Shaping a minibinder against a Jeotgalibacillus FlgN family protein

The starting design is a 76-residue minibinder with four helices, lying along a helical surface of its target, a FlgN family protein from Jeotgalibacillus. Binder helices 1 and 2 flank the target stretch from K44 to I56, with helix 1 also reaching K12 and K15. Helices 3 and 4 meet the target around L104 to N115. Every structure and binding change here is computed, and none is measured.

Target: MSEAALLETLDKLVKLHDGLLKAAHKKTIHIKETNIEGLQELLKQEQTYAAAINTIEQQRQEQAVALLKERGRSIAAIPTLTDIQEVLKDPVMIEQLQTKKEELIMVVAELSQQNELNRQLTLQSLQFVNMTMDMIMPKQSTMNYSNKQGKPSRLRPNHSMFDSRT

Starting design: QKKKKFVVDDDDDDVNKYIEEALEDPEDEEEAFRKAKENFKAAAEAAEEAGDGDSIEELFDSPNFVLALGYLILFQ

Modelled complex:
Amino acid sequence: MSEAALLETLDKLVKLHDGLLKAAHKKTIHIKETNIEGLQELLKQEQTYAAAINTIEQQRQEQAVALLKERGRSIAAIPTLTDIQEVLKDPVMIEQLQTKKEELIMVVAELSQQNELNRQLTLQSLQFVNMTMDMIMPKQSTMNYSNKQGKPSRLRPNHSMFDSRT
Amino acid sequence: QKKKKFVVDDDDDDVNKYIEEALEDPEDEEEAFRKAKENFKAAAEAAEEAGDGDSIEELFDSPNFVLALGYLILFQ
């Protein structure tokens, strides 16, 4: 069934993001220990996860479009999870989809928190180095700012060494 | 030997299997990542232009939420 395939694909996305979360926790340890080799390995693993997530998300989007068409709703845009829930009739499937959505939100929130911590720890290490070597000549560009800006730091990333996060 | 990179997490065979299914050719993994990064960025830019919020919950209402959130988390 197309509903079951969509739930299976969402579960794959949850598990891939959980893998990223495990890597983010290991990254914190490696940052504190200055384990450069471990950080390089984790960076490579994160790239692999990102590539896989892109492919699996494309599958999810195709499954969502097909499900809406099967239920008489053809839309030009990629459906949201809410759009999908509105065409489901089986209360069990509606609840299972909501549960997967909540699991994904939770793992993504934890991942965001851990990656923000890791970025701050990395910047602290780099700020010590920069302060020692560049204390007399302050950098011209904006230092990191809160990632709550969300908006592009349209400042060109000429300090992209540890950006940016903000 | 580097024929395949199936073992990203020794403790989770399912994750390694999903990665292998998603990435057809391990030798082209760098290009797969580059394409993924472009897709993540495009999704985040589309969400911003649509006025979707910046919080995780607000972005989950967007059609490309997985990619938009991935960009904010992984590349910012």
């Amino acid at each position: 069934m197309s509903e079951a395939a969509l739930l299976e694909t969402l579960d794959k996305l949850v598990k891939l993001h959980d893998g990223l979360l495990k890597a983010a926790h290991k990254k914190t340890i490696h940052i504190k220990e200055t384990n450069i080799e471990g950080l390089q390995e984790l960076l490579k693993q994160e790239q692999t996860y990102a590539a896989a997530i892109n492919t699996i998300e494309q599958q999810r989007q195709e499954q969502a479009v097909a499900l809406l068409k099967e239920r008489g709703r053809s839309i030009a845009a990629i459906p949201t999870l809410t759009d999908i829930q509105e065409v489901l009739k089986d209360p069990v499937m509606i609840e299972q989809l909501q549960t997967k959505k909540e699991e994904l939100i939770m793992v993504v929130a934890e991942l965001s928190q851990q990656n923000e911590l890791n970025r701050q720890l990395t910047l602290q290490s780099l700020q010590f180095v920069n302060m020692t070597m560049d204390m007399i000549m302050p950098k011209q560009s904006t230092m990191n700012y809160s990632n709550k800006q969300g908006k592009p730091s349209r400042l060109r990333p000429n300090h992209s060494m540890f950006d940016s996060r903000t | 030997q580097k024929k395949k990179k199936f073992v990203v997490d020794d403790d989770d065979d399912d994750v390694n299997k999903y990665i292998e299914e998603a990435l057809e050719d391990p030798e082209d993994e760098e290009e797969a990542f580059r394409k993924a990064k472009e897709n993540f960025k495009a999704a985040a830019e589309a969400a911003e232009e649509a006025g979707d919020g910046d919080s995780i919950e607000e972005l989950f209402d967007s059609p490309n939420f997985v990619l938009a959130l991935g960009y904010l988390i992984l590349f910012q």

Substitutions always refer to the binder. Each candidate is built on the running best, initially the starting design, and compared with it.

What happens with K5→E, E21→Q, L23→M and I73→N together? K5 has no steady contact, E21 pairs with target K12, L23 touches target A51, and I73 packs against target V108, L111, S112 and N115.

Prediction: Affinity falls sharply. Q21 loses the salt bridge, and N73 leaves target V108, though it hydrogen-bonds to the S112 backbone. Lost charge pairing and a polar group on a partly greasy patch may both contribute.

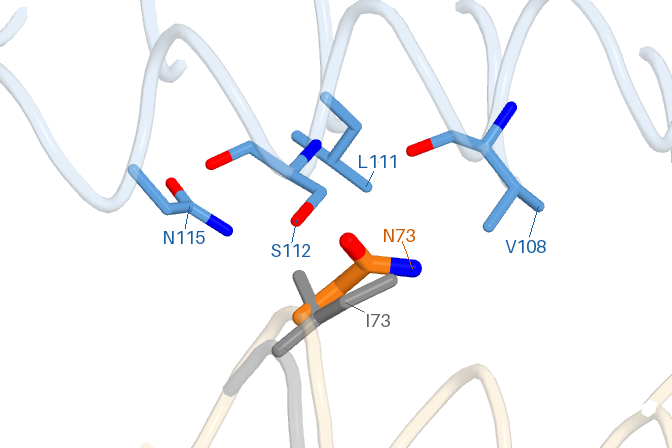
I73→N beside target V108, L111, S112 and N115, with the old side chain gray, the new one orange and the target blue. The close-ups each come from a single predicted structure, whose polar contacts are dashed; the discussion ignores those that don't recur across predictions.

Does D14→E matter? D14 forms a salt bridge with target K15.

Prediction: Binding is essentially unchanged, so the starting design stays. E14 keeps the bridge and adds packing on K15, suggesting that either acid serves.

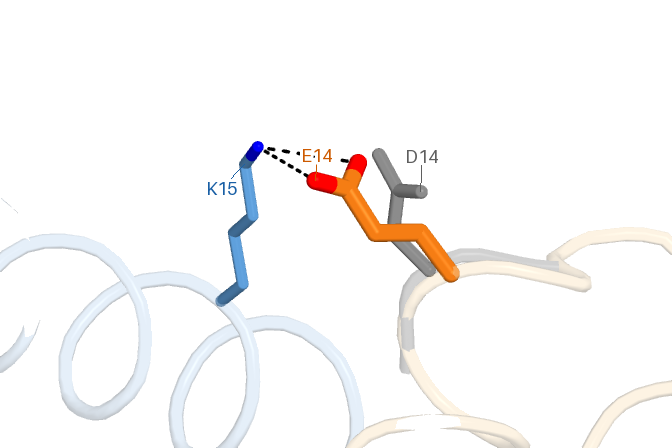
D14→E beside target K15.

What about D13→P, in helix 1, where the aspartate has no steady target contact?

Prediction: This candidate is expected to bind better and becomes the running best. P13 makes no steady contact either, but binder V7 now reaches target K44 and Q45, and binder D10 replaces D9 as the partner of target K22. Proline may help indirectly by restricting the backbone near the leading loop.

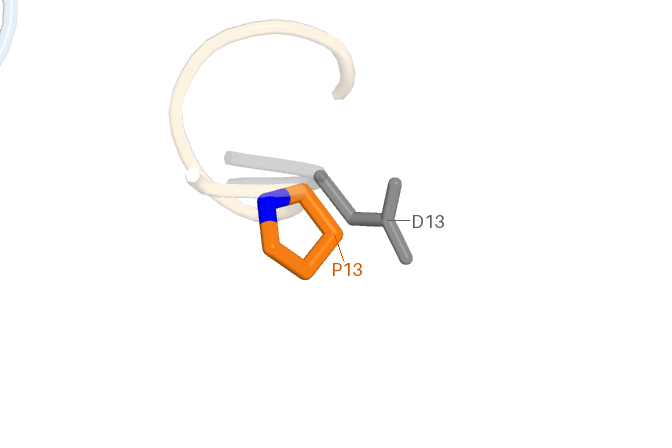
D13→P, with no target residue close enough to draw.

How do V7→L, L23→M, A36→V and V66→A fare? V7 touches target K44 and Q45, L23 target A51 and A52, A36 target N54, and V66 target L13 and E57.

Prediction: The set is expected to hurt. L7 loses its contacts, and although V36 adds target A50 and A51, binder E29, F33 and N39 each lose an interaction. Extra bulk may unsettle helix 2, but no substitution is isolated.

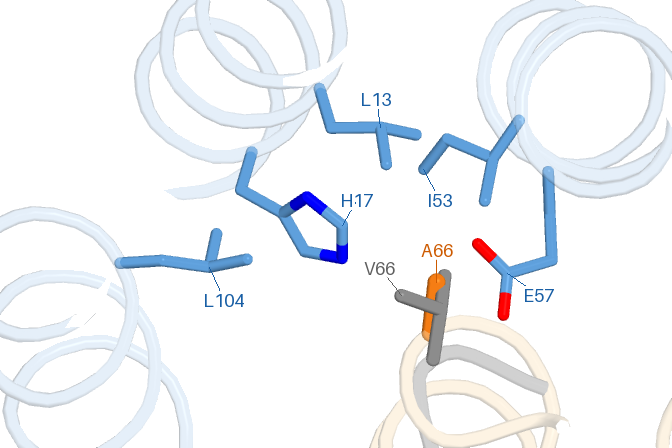
V66→A among target L13, H17, I53, E57 and L104.

What follows from E29→H, F60→Y, L69→I and L74→I? E29 hydrogen-bonds to target T48, F60 packs on target L104 and I105, L69 on target V108, and L74 on target L20.

Prediction: Affinity drops. H29 and I69 keep their partners, while Y60 loses target L104 and I74 leaves target L20. Thinner hydrophobic packing is a plausible cause.

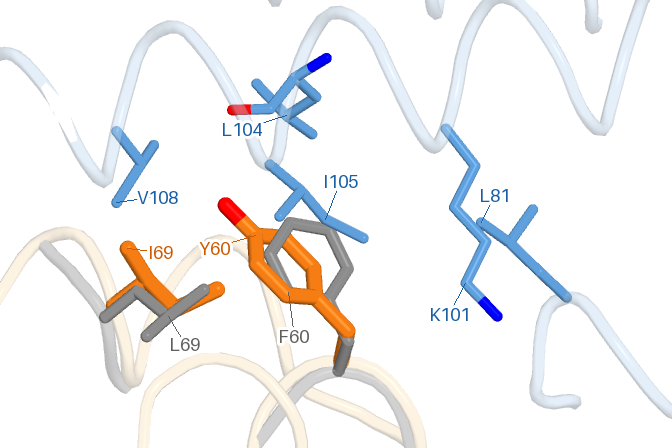
F60→Y and L69→I near target K101, L104, I105 and V108.

What if V7→L is paired with F33→A? V7 rests on target K44 and Q45, and F33, in helix 2, on target Q47 and A50.

Prediction: The pair is modelled to bind worse. L7 again loses contact, and A33 only grazes target Q47 and A51, probably too short to replace the ring. Either loss could be responsible.

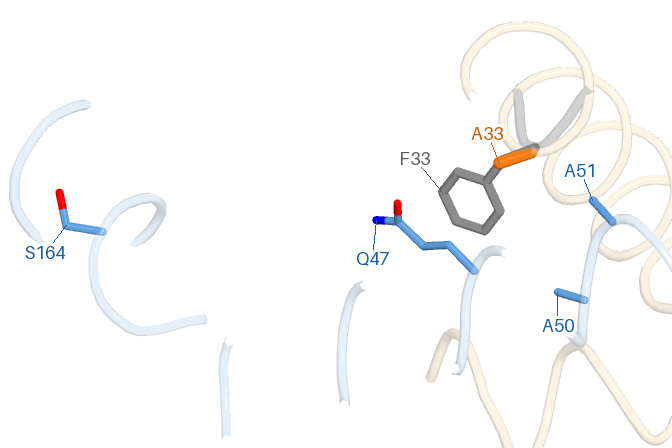
F33→A near target Q47, A50 and A51.

How does the design respond to D14→E, K35→H, F60→M and G70→L? D14 pairs with target K15, K35 brushes target N54, F60 touches target L104 and I105, and G70 has no steady contact.

Prediction: Affinity rises, and all four are carried forward. E14 keeps its bridge despite nearing the like-charged target D11, H35 has no steady contact, and M60 retains only target I105. L70 newly packs on target L20, A50 and I53. Filling that hydrophobic space is an appealing explanation, though it is not tested alone.

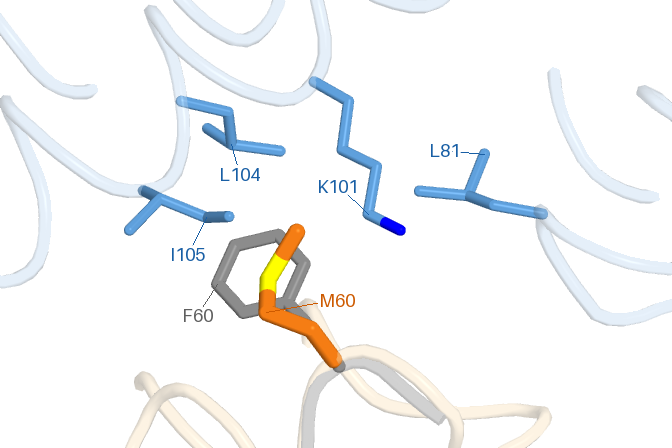
F60→M near target L81, K101, L104 and I105.

What does F33→M do by itself? The old ring lies against target Q47 and A50.

Prediction: Binding is much weaker. M33 keeps target Q47 but trades A50 for T48. This shallow surface may need a broad, rigid side chain, which a flexible methionine cannot supply.

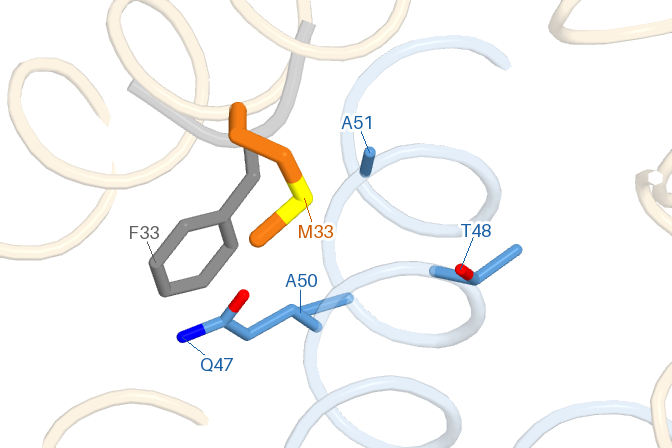
F33→M beside target Q47, T48, A50 and A51.

How about F65→Y, in helix 4? F65 packs against target R60, L81 and L104.

Prediction: The added hydroxyl is expected to hurt. Y65 keeps those neighbors, but binder P63 loses target T80 and binder L70 loses target A50. A polar tip may fit poorly among the leucines and nudge the helix.

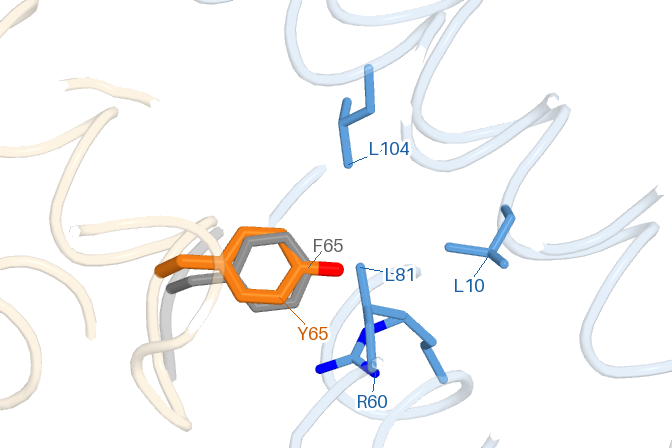
F65→Y among target L10, R60, L81 and L104.

What comes of Y18→R? The tyrosine, in helix 1, lies against target K12 and K15.

Prediction: Affinity falls steeply. R18 finds no steady contact, and the leading loop rearranges. A ring can pack along lysine side chains, whereas arginine's positive charge is probably repelled by them.

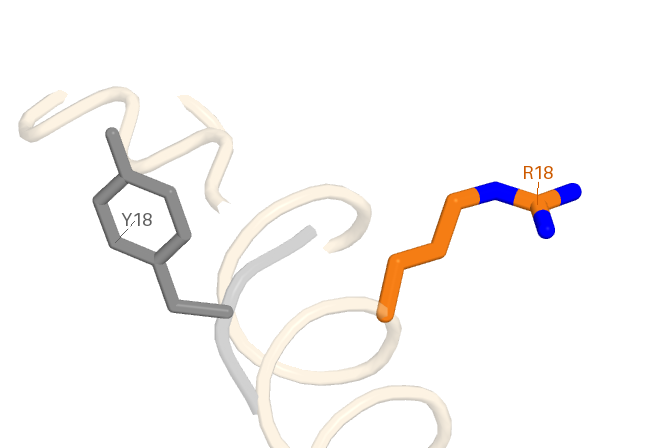
Y18→R, with the old binder laid onto the new pose and no target residue close enough to draw.

How do Y18→Q, A22→H, N39→Q and N64→I act together? Y18 touches target K12 and K15, and A22 sits against target A52, T55 and I56. N39 and N64 hydrogen-bond to target N54 and Q61, respectively.

Prediction: The candidate binds far worse, and no reliable pose emerges to show its contacts. Losing the ring at 18 or crowding the tight site at 22 could be to blame.

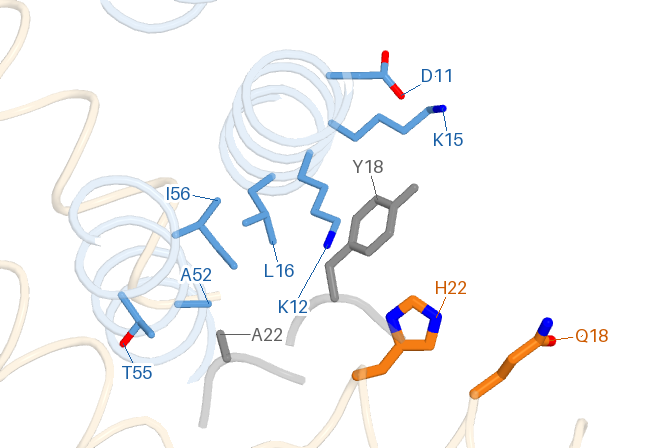
A22→H and Y18→Q laid onto the earlier pose, near target K12, K15, A52, T55 and I56.

What is the effect of V7→H with L69→A? V7 touches target K44 and Q45, and L69 touches target V108.

Prediction: The pair is expected to help and joins the running best. H7 keeps both neighbors, while A69 only grazes target V108. Binder F6 gains target T48, and binder D9 gains a salt bridge to target K26 and a backbone hydrogen bond to target Y49. Other loop contacts vanish, so a better-seated loop is only a possibility, and neither substitution can claim the credit.

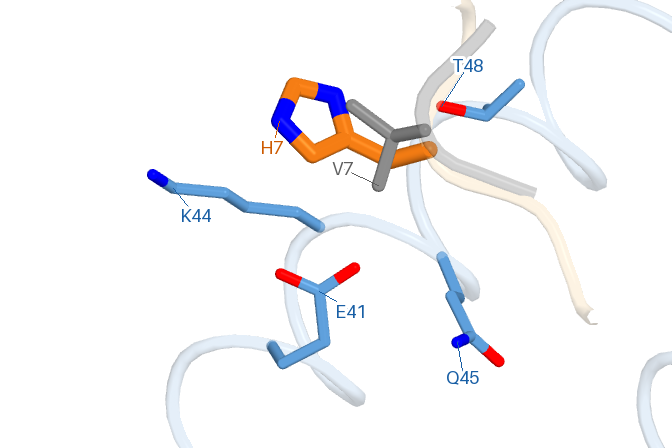
V7→H near target E41, K44, Q45 and T48.

What about K4→S, H7→P, E29→P and D52→A? K4 and D52 have no steady contacts, H7 touches target K44 and Q45, and E29 hydrogen-bonds to target T48.

Prediction: There is a large loss of affinity. P7 keeps only target K44, and P29 lets go of target T48. The prolines are likely suspects, since they remove contacts and constrain the backbone.

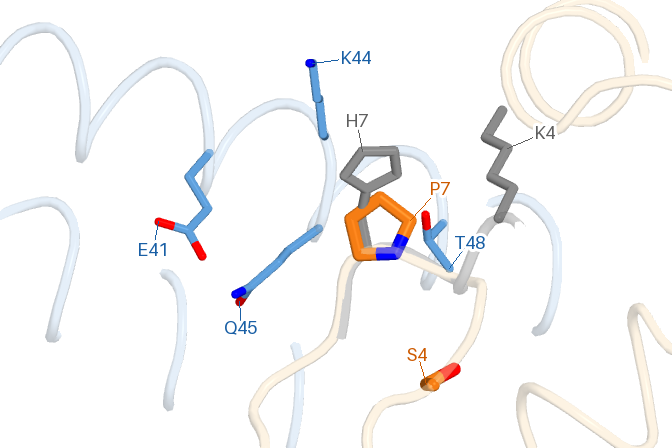
H7→P and K4→S, with target E41, K44, Q45 and T48.

How do N39→S and F40→Q change things? N39 hydrogen-bonds to target N54, and F40 packs on target A50 and N54.

Prediction: Binding is much worse, and the pose shifts. S39 hardly reaches target N54, while Q40 hydrogen-bonds to the target A50 backbone. That bond may be a poor exchange for aromatic packing, though the two effects cannot be separated.

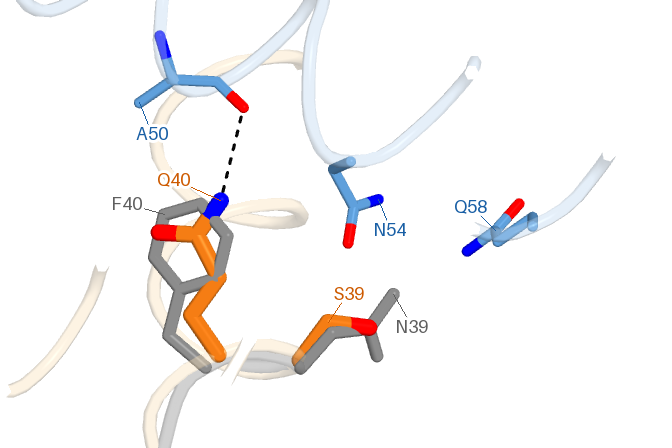
N39→S and F40→Q near target A50, N54 and Q58.

What results from A22→P, F33→L, N64→E and Q76→S? A22 meets target A52, T55 and I56, and F33 target Q47 and A50. N64 and Q76 only brush target I78 and R119, respectively.

Prediction: The set is expected to hurt badly, leaving no trustworthy pose. Proline may distort helix 1, and the ring at 33 is gone again, but the cause remains uncertain.

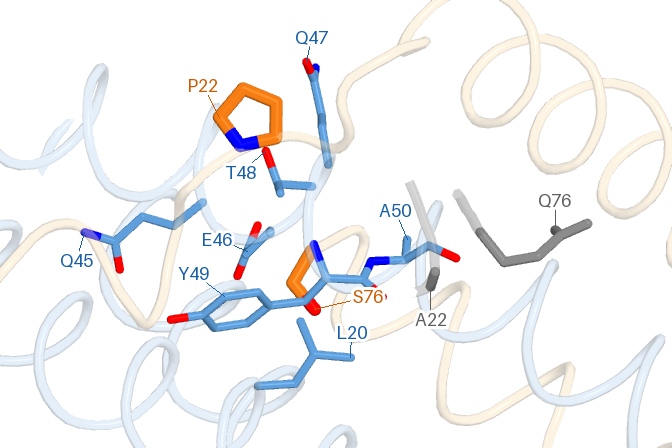
A22→P and Q76→S laid onto the earlier pose, with target L20 and Q45 to A50.

Does N39→T make a difference? N39 both packs on and hydrogen-bonds to target N54.

Prediction: Affinity holds about level, and the running best keeps N39. T39 retains the packing without the hydrogen bond, which suggests the bond is dispensable.

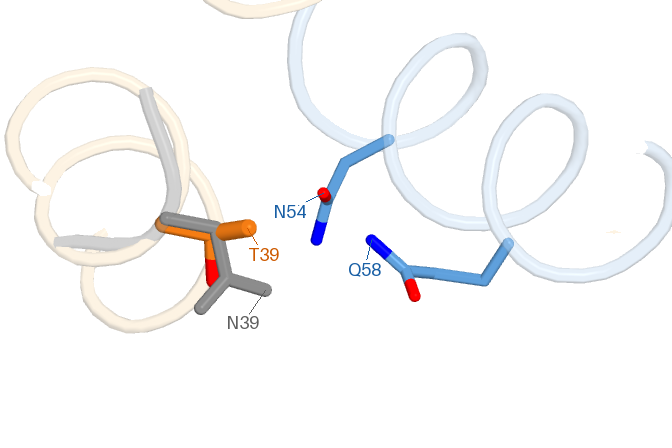
N39→T beside target N54 and Q58.

What does A36→Y do? The alanine, in helix 2, sits against target A51 and N54.

Prediction: Affinity drops greatly. Y36 keeps both neighbors and adds a hydrogen bond to target T55, but binder N39 loses all contact with target N54. The large ring probably wedges closely packed helices apart.

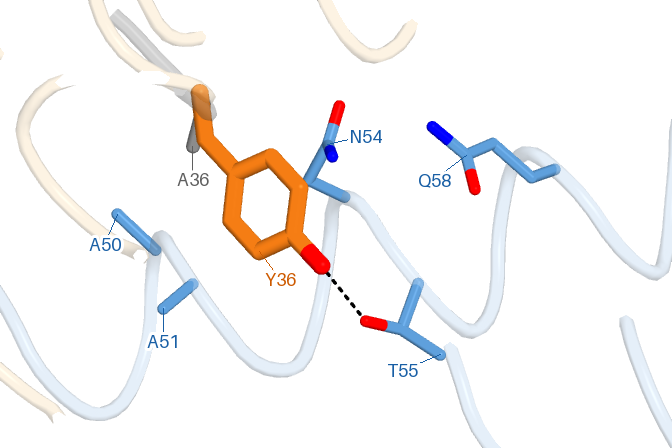
A36→Y among target A50, A51, N54, T55 and Q58.

The best design overall carries V7→H, D13→P, D14→E, K35→H, F60→M, L69→A and G70→L. It is predicted to bind far better than the start, with a confidently modelled interface.

Final design: QKKKKFHVDDDDPEVNKYIEEALEDPEDEEEAFRHAKENFKAAAEAAEEAGDGDSIEELMDSPNFVLAALYLILFQ

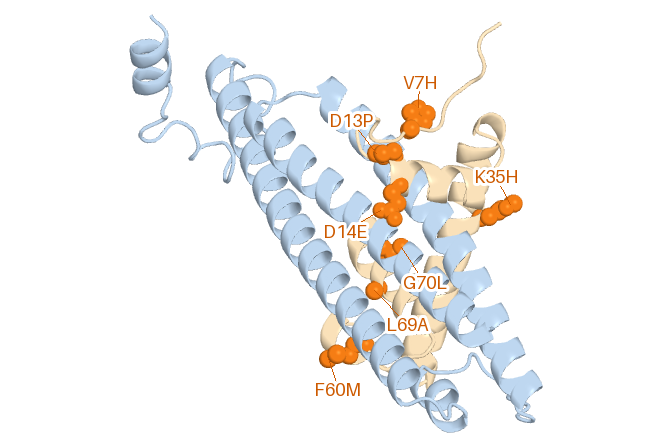
The final complex, with the target pale blue, the binder pale orange and the side chains that differ from the start as orange spheres.

What does this target want? The predictions most clearly favor aromatic rings at binder position 18, against target K12 and K15, and at 33, against target Q47 and A50. They also favor a small residue at 36, and phenylalanine over tyrosine at 65. Evidence from combined substitutions points, less firmly, to alanine at 22, phenylalanine at 40, hydrophobic side chains at 70 and 73, and an acid at 21 facing target K12.

Away from those contacts, the predictions favor proline at 13. Either acid suits 14, threonine can stand in at 39, and 69 need not be large. They disfavor positive charge at 18, bulk at 36, and giving up close packing for a new hydrogen bond.